Notes on a minibinder for a topoisomerase zinc finger protein

The starting design is an 86-residue helical minibinder set against a DNA topoisomerase type IA zinc finger domain-containing protein from Litoribacter ruber, possibly a single domain of it. All structures and outcomes here are computed, and none has been measured.

Target sequence: MKEIEVKDKQQYLRKNHPFGRKLGLEERKKCIHCDLVFLAGDYKVFKDRNGDEYICCPNAPECEGTVIDWVDVEG

Starting design: NKVKKHIKYFANKLIRFLAKMSGGEDIKKEAKKFKKLSDNLDKEYFDFYKNPDDDDFTESEKKQVLRIIKIFLIILKIIIKIFLKN

Predicted starting complex, target first:
């Protein structure tokens, strides 16, 4: 997998969220894999060999978490 | 194409879990992550079914996405039962 840059992270996130959620870049999320609490806008995008793109945890590639692993922060 | 987005994320999780099974003493740790994922997907399933934030999905696409999430939840719950005693 290779990291790619996206020009408009807000538009990309809203257009490409697998559940169609309109997540704001300033929303706080927690990755269930590494327990990192982060702003949604800090996500990374990776491209696999087939050209498929994945919205990933800011700790990727070391963290395997993707957008489906983001939970709400308690408190 | 939105249905394919759900499938690829779930397939990625399963492929990575299978790879860890072949190499892994930490399989119980990975199964606990699947428990957290399962709990989150139950919530996402309910939210998507009841009130998706985005109207980009047709009714046929919504049905397909919900079916895929249900199948993946069944698979996750089987994995959780096999590798966790709770």
């Amino acid at each position: 997998m290779k990291e790619i840059e996206v020009k408009d992270k807000q538009q990309y996130l809203r257009k490409n969220h697998p559940f169609g959620r309109k997540l704001g870049l300033e929303e706080r999320k927690k990755c269930i894999h590494c327990d990192l609490v982060f702003l949604a806008g800090d996500y990374k995008v990776f491209k696999d060999r087939n050209g498929d793109e994945y919205i990933c945890c800011p700790n990727a590639p070391e963290c395997e978490g993707t957008v489906i692993d983001w939970v709400d922060v308690e408190g | 194409n939105k249905v394919k987005k759900h499938i690829k994320y779930f397939a990625n999780k399963l492929i990575r879990f299978l790879a860890k099974m072949s190499g892994g003493e930490d399989i119980k740790k990975e199964a606990k992550k699947f428990k957290k994922l399962s709990d989150n997907l139950d919530k996402e399933y309910f939210d998507f079914y009841k009130n998706p934030d985005d109207d980009d999905f047709t009714e046929s696409e919504k049905k397909q996405v919900l079916r895929i999430i249900k199948i993946f939840l069944i698979i996750l719950k089987i994995i959780i039962k096999i590798f966790l005693k709770n």

Two helices make most of the contact. On helix 1, binder Tyr9 lies among target Pro18, Tyr54, Thr66, Val67 and Ile68, while binder Lys13 and Lys20 pair with target Asp69 and Glu64, respectively. On helix 2, binder Glu44 and Asp47 form salt bridges with target Arg21. Side chains from all three helices gather around target Phe19. Each candidate mutates the binder and is compared with the parent sequence, the best design so far.

The first candidate changes lysine 20 to serine, leucine 37 to glutamine and aspartate 53 to asparagine. The lysine pairs with target Glu64, the leucine grazes target Ile32, Ile68 and Asp69, and the aspartate hardly reaches the target. It comes out far behind in the prediction. No reliable pose emerges, leaving the cause open.

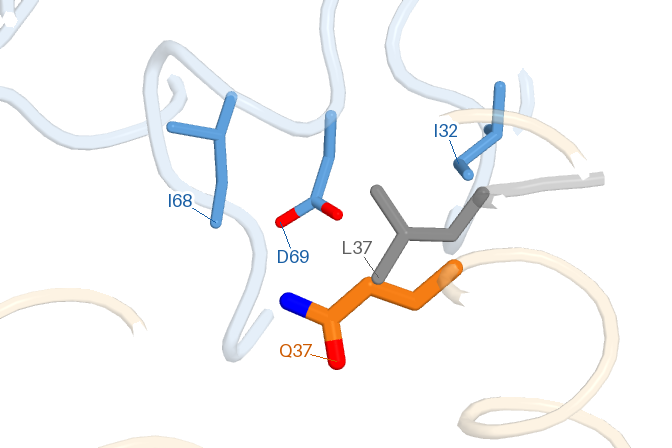
Leucine 37 to glutamine, with the old side chain gray, the new one orange, and target Ile32, Ile68 and Asp69 blue. In every panel, a dashed line is a polar contact in that particular model; the description keeps to bonds found in a majority of the models.

Next come lysine 33 to arginine and leucine 41 to phenylalanine, at helix 2 positions resting on target His33 and Phe19, respectively. The modelled interface deteriorates. The arginine hydrogen-bonds to the backbone of target Ile32 and His33, and the phenylalanine also reaches target Ile68. Binder Lys36 now sits near target Lys30, so repulsion may offset these gains.

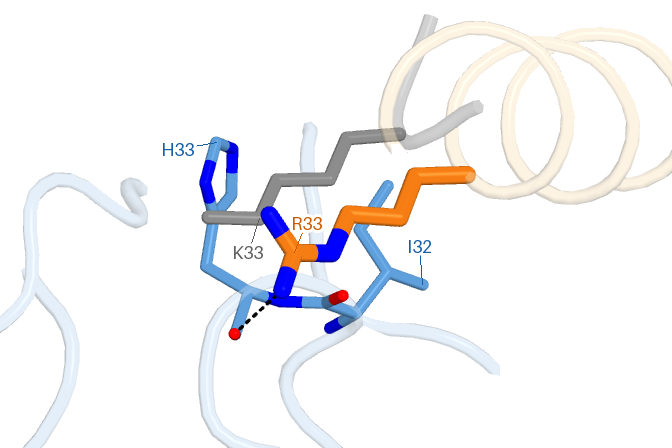
Lysine 33 to arginine, beside target Ile32 and His33.

Lysine 13 to glutamate accompanies lysine 33 to asparagine and leucine 37 to methionine. Both lysines touch target His33, the first also pairing with target Asp69, while the leucine makes only glancing contact. This candidate is far inferior by the score. The pose shifts and the glutamate faces target Asp69, plausibly turning attraction into repulsion.

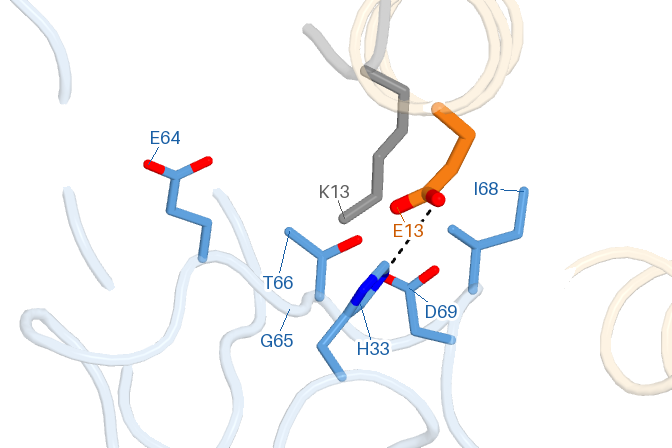
Lysine 13 to glutamate, with target His33, Ile68 and Asp69.

On helix 2, lysine 36 to aspartate and leucine 41 to tryptophan replace residues lying against target Ile32 and Phe19. The modelled interaction gets weaker. The tryptophan adds a hydrogen bond to the backbone of target Ile68, but the aspartate has no steady partner and binder His6 loses its bond to target Pro18. The bulky ring may unsettle its neighbors.

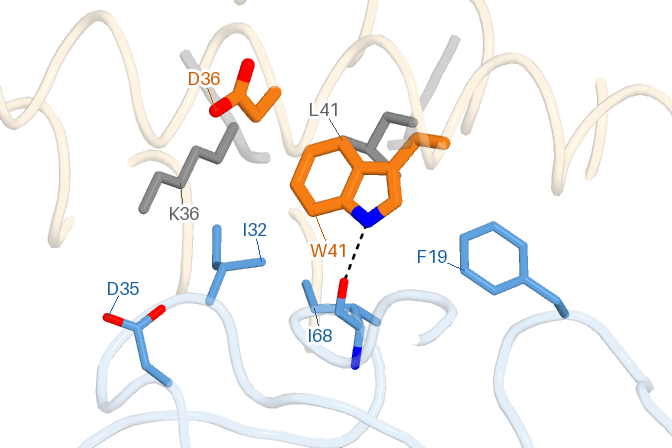
Leucine 41 to tryptophan and lysine 36 to aspartate, with target Phe19, Ile32, Asp35 and Ile68.

Asparagine 12 to alanine and phenylalanine 57 to histidine alter a helix 1 residue brushing target Tyr54 and a loop residue skimming target Pro18 to Gly20. The prediction is essentially unchanged, and the parent sequence stays. Neither replacement holds a steady contact, suggesting that the originals contribute little here.

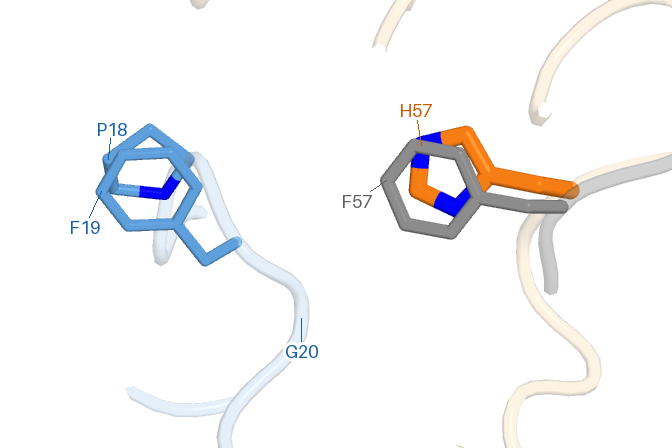
Phenylalanine 57 to histidine, with target Pro18, Phe19 and Gly20.

Another candidate combines tyrosine 9 to leucine, lysine 13 to phenylalanine and lysine 43 to asparagine. The tyrosine packs broadly and bonds to the backbone of target Ile55, and the lysines pair with target Asp69 and Asp72. The combination is expected to hurt greatly. No dependable pose is found, perhaps because several polar anchors disappear together.

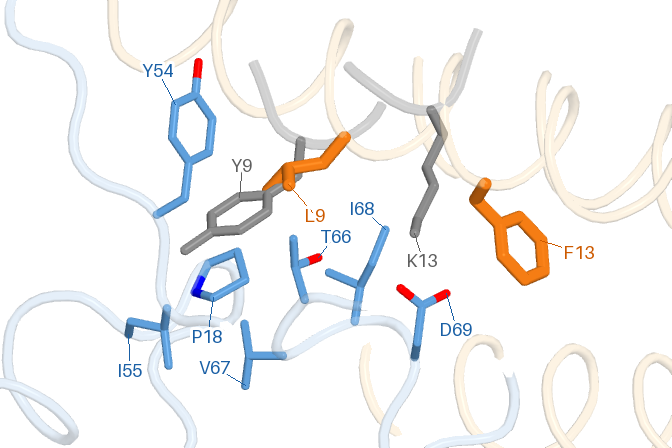
Tyrosine 9 to leucine and lysine 13 to phenylalanine, with target Tyr54, Ile55, Ile68 and Asp69.

On helix 1, lysine 8 to arginine joins lysine 13 to tyrosine. The first lysine contacts target Asp52, Glu53 and Tyr54, and the second target His33, Ile68 and Asp69. The candidate falls far behind in the prediction and cannot be placed reliably. Since arginine preserves its position's charge, the lost salt bridge at position 13 is the likelier cause.

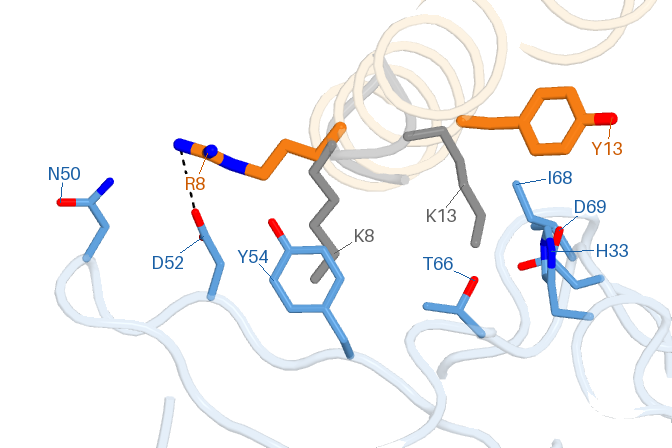
Lysine 13 to tyrosine and lysine 8 to arginine, with target His33, Asp52, Tyr54 and Asp69.

Lysine 8 to aspartate and glutamate 44 to lysine reverse the charges beside target Asp52 and Arg21, respectively. The result is inferior by the score. The new aspartate sits near a like charge, and the new lysine keeps contact with target Phe19 but forms no salt bridge. Either could explain the decline.

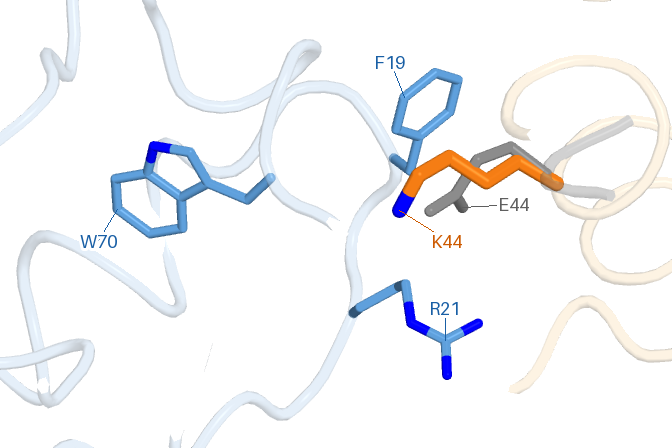
Glutamate 44 to lysine, with target Phe19, Arg21 and Trp70.

Helix 2 then receives lysine 35 to isoleucine, asparagine 40 to histidine and aspartate 47 to tryptophan. The lysine has no steady partner, the asparagine touches target Val71, and the aspartate pairs with target Arg21. The modelled interface improves, and this becomes the parent sequence. The histidine adds hydrogen bonds to the backbone of target Ile68 and Trp70, the tryptophan lies against target Arg21, and the isoleucine makes no lasting contact. The new bonds and a possible cation–π interaction may outweigh the salt bridges lost at binder positions 43 and 47.

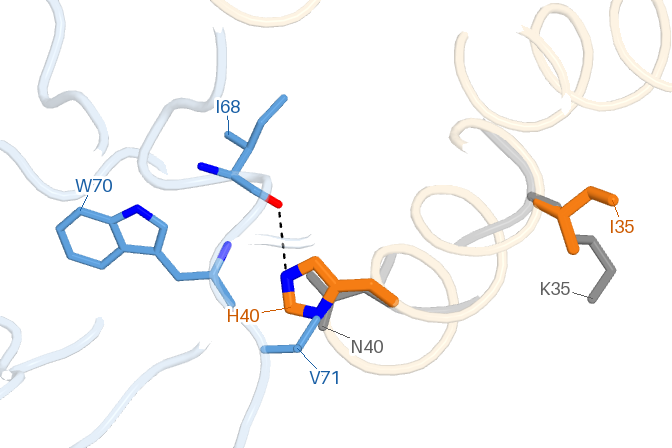
Asparagine 40 to histidine and lysine 35 to isoleucine, with target Ile68, Trp70 and Val71.

Arginine 16 to glutamate, leucine 37 to glutamine and leucine 41 to methionine replace partners of target Glu64, Ile32 and Phe19, respectively. The modelled interaction gets much weaker. The glutamine and methionine gain contacts, but an acid now faces target Glu64 in place of a salt bridge, which probably contributes.

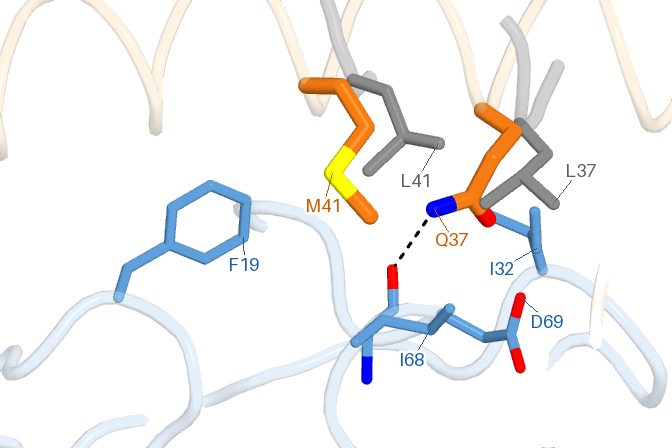
Leucine 37 to glutamine and leucine 41 to methionine, with target Phe19, Ile32, Ile68 and Asp69.

Histidine 40 to asparagine and tryptophan 47 to aspartate restore starting residues, alongside lysine 70 to threonine on helix 3. The histidine bonds to the target backbone, the tryptophan meets target Arg21, and the lysine has no steady contact. The candidate comes out behind in the prediction. The backbone bonds vanish while the aspartate's salt bridge returns, suggesting that one or both rings matter.

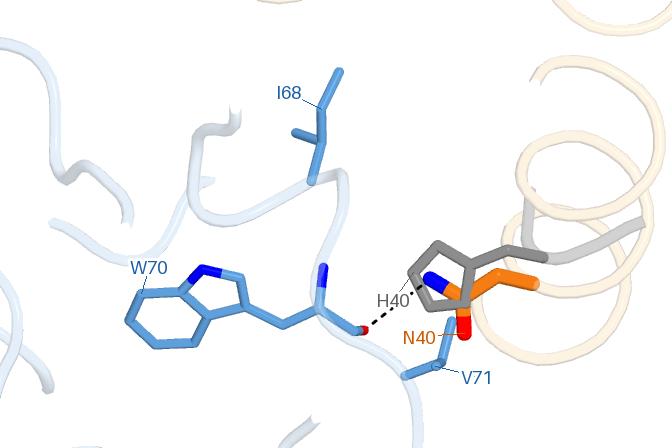
Histidine 40 to asparagine, with target Ile68, Trp70 and Val71.

The following candidate carries lysine 13 to tyrosine, leucine 41 to arginine and phenylalanine 57 to tryptophan. The lysine pairs with target Asp69, and the other two touch target Phe19. By the score it is greatly inferior, and its placement is uncertain. Losing the salt bridge and putting charge into a nonpolar cluster are both plausible causes.

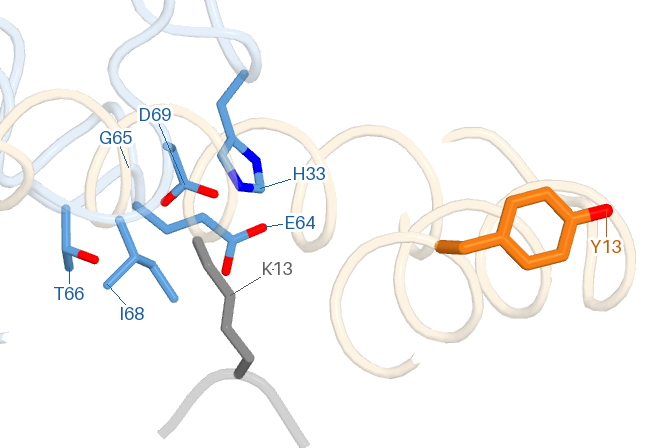
Lysine 13 to tyrosine, overlaid on the parent's pose, with target His33, Ile68 and Asp69.

Lysine 8 to methionine, leucine 41 to arginine and tryptophan 47 to glutamine change residues lying against target Asp52 and Tyr54, Phe19, and Arg21, in that order. Together they are expected to hurt severely. There is no trustworthy pose to inspect, though arginine may again suit the nonpolar cluster poorly.

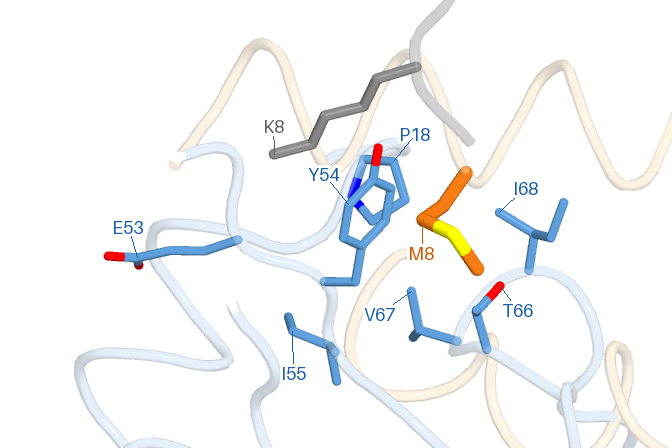
Lysine 8 to methionine, overlaid on the parent's pose, with target Glu53, Tyr54 and Ile55.

Along helix 2 come leucine 37 to arginine, glutamate 44 to tryptophan and phenylalanine 48 to leucine. The original leucine touches target Ile32, the glutamate pairs with target Arg21, and the phenylalanine grazes target Phe19. The prediction puts this candidate far behind. No clear pose forms, possibly because packing and charge pairing are disrupted at once.

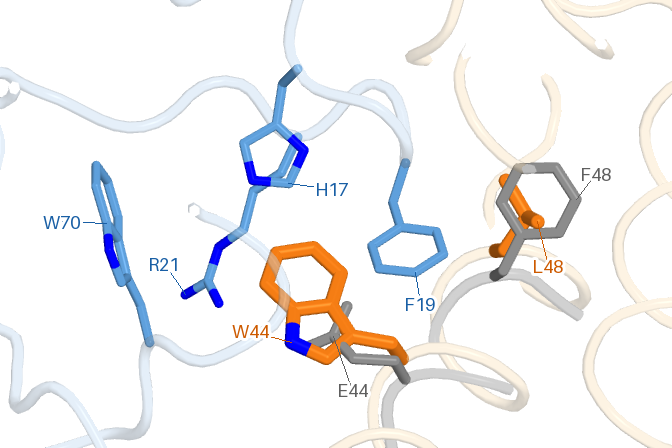
Glutamate 44 to tryptophan and phenylalanine 48 to leucine, with target Phe19, Arg21 and Trp70.

Histidine 6 to leucine is paired with glutamate 30 to tyrosine. The histidine, on helix 1, rests on target Pro18 and Phe19 and bonds to the proline's backbone; the glutamate, on helix 2, sits near target Glu64. The candidate comes out ahead in the prediction and becomes the parent sequence. Leucine keeps the packing without the hydrogen bond, tyrosine only brushes target Glu64, and binder Lys8 gains a salt bridge to target Asp52. A better nonpolar match, relief of repulsion, or both may be responsible.

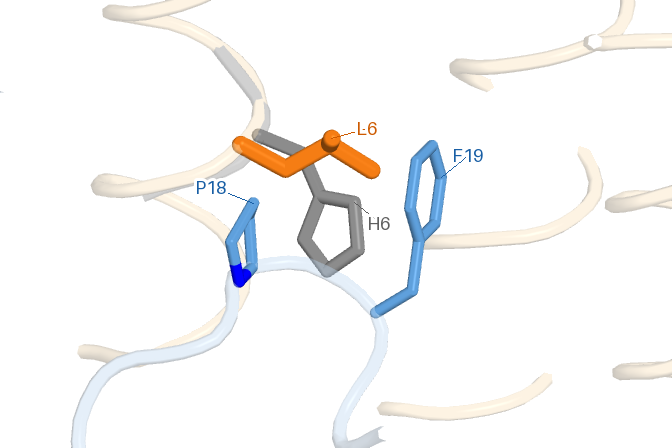
Histidine 6 to leucine, beside target Pro18 and Phe19.

Tyrosine 9 to leucine, arginine 16 to methionine and leucine 37 to isoleucine alter contacts with the target's Tyr54 patch, Glu64 and Ile32, respectively. The modelled interface deteriorates sharply. The new leucine misses target Val67 and, lacking a hydroxyl, loses the bond to target Ile55, while binder Lys20 parts from target Glu64. These losses probably outweigh the contacts gained elsewhere.

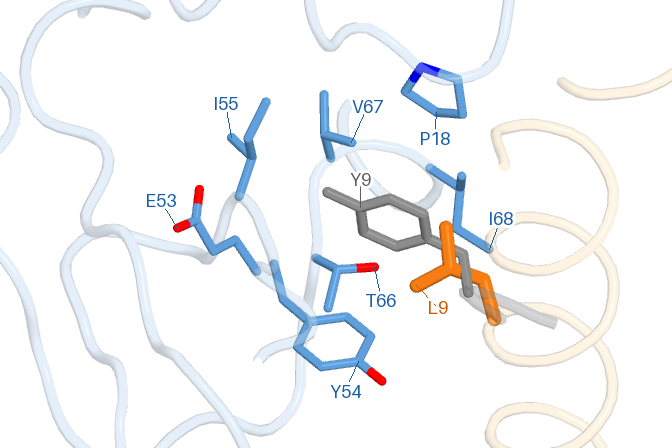
Tyrosine 9 to leucine, with target Pro18, Tyr54, Ile55 and Val67.

The best design carries Leu6, Tyr30, Ile35, His40 and Trp47. It is far superior to the start by the score, and its interface is confidently predicted.

Final design: NKVKKLIKYFANKLIRFLAKMSGGEDIKKYAKKFIKLSDHLDKEYFWFYKNPDDDDFTESEKKQVLRIIKIFLIILKIIIKIFLKN

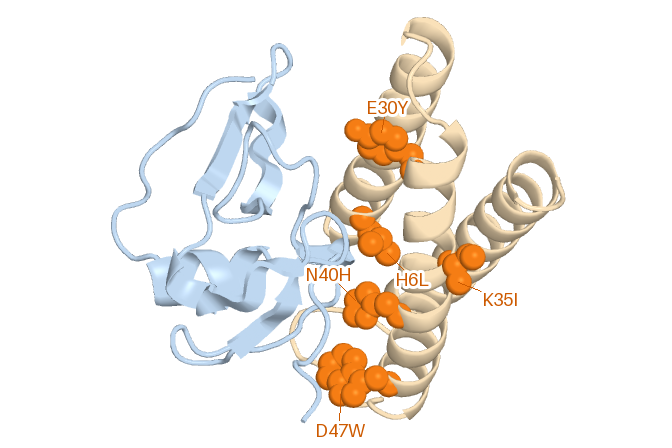
The final complex, with the target pale blue, the binder pale orange and the mutated side chains as orange spheres.

On binder helix 1, the predictions favor Tyr9 for broad packing and a backbone hydrogen bond, Lys13 opposite target Asp69, and positive side chains at 8, 16 and 20 near target Asp52 and Glu64. Around target Phe19 they favor nonpolar binder residues such as Leu6, Phe10 and Leu41. On helix 2 they favor a neutral residue at 30, Leu37 against target Ile32, His40 bonding to the target backbone, and Glu44 and Trp47 beside target Arg21.

They disfavor acids facing the target's acids, aromatic replacements for binder Lys13, leucine at position 9, and larger or charged side chains at position 41, even where these add contacts. Because every mutation is tested alongside others, each single-position preference remains an inference.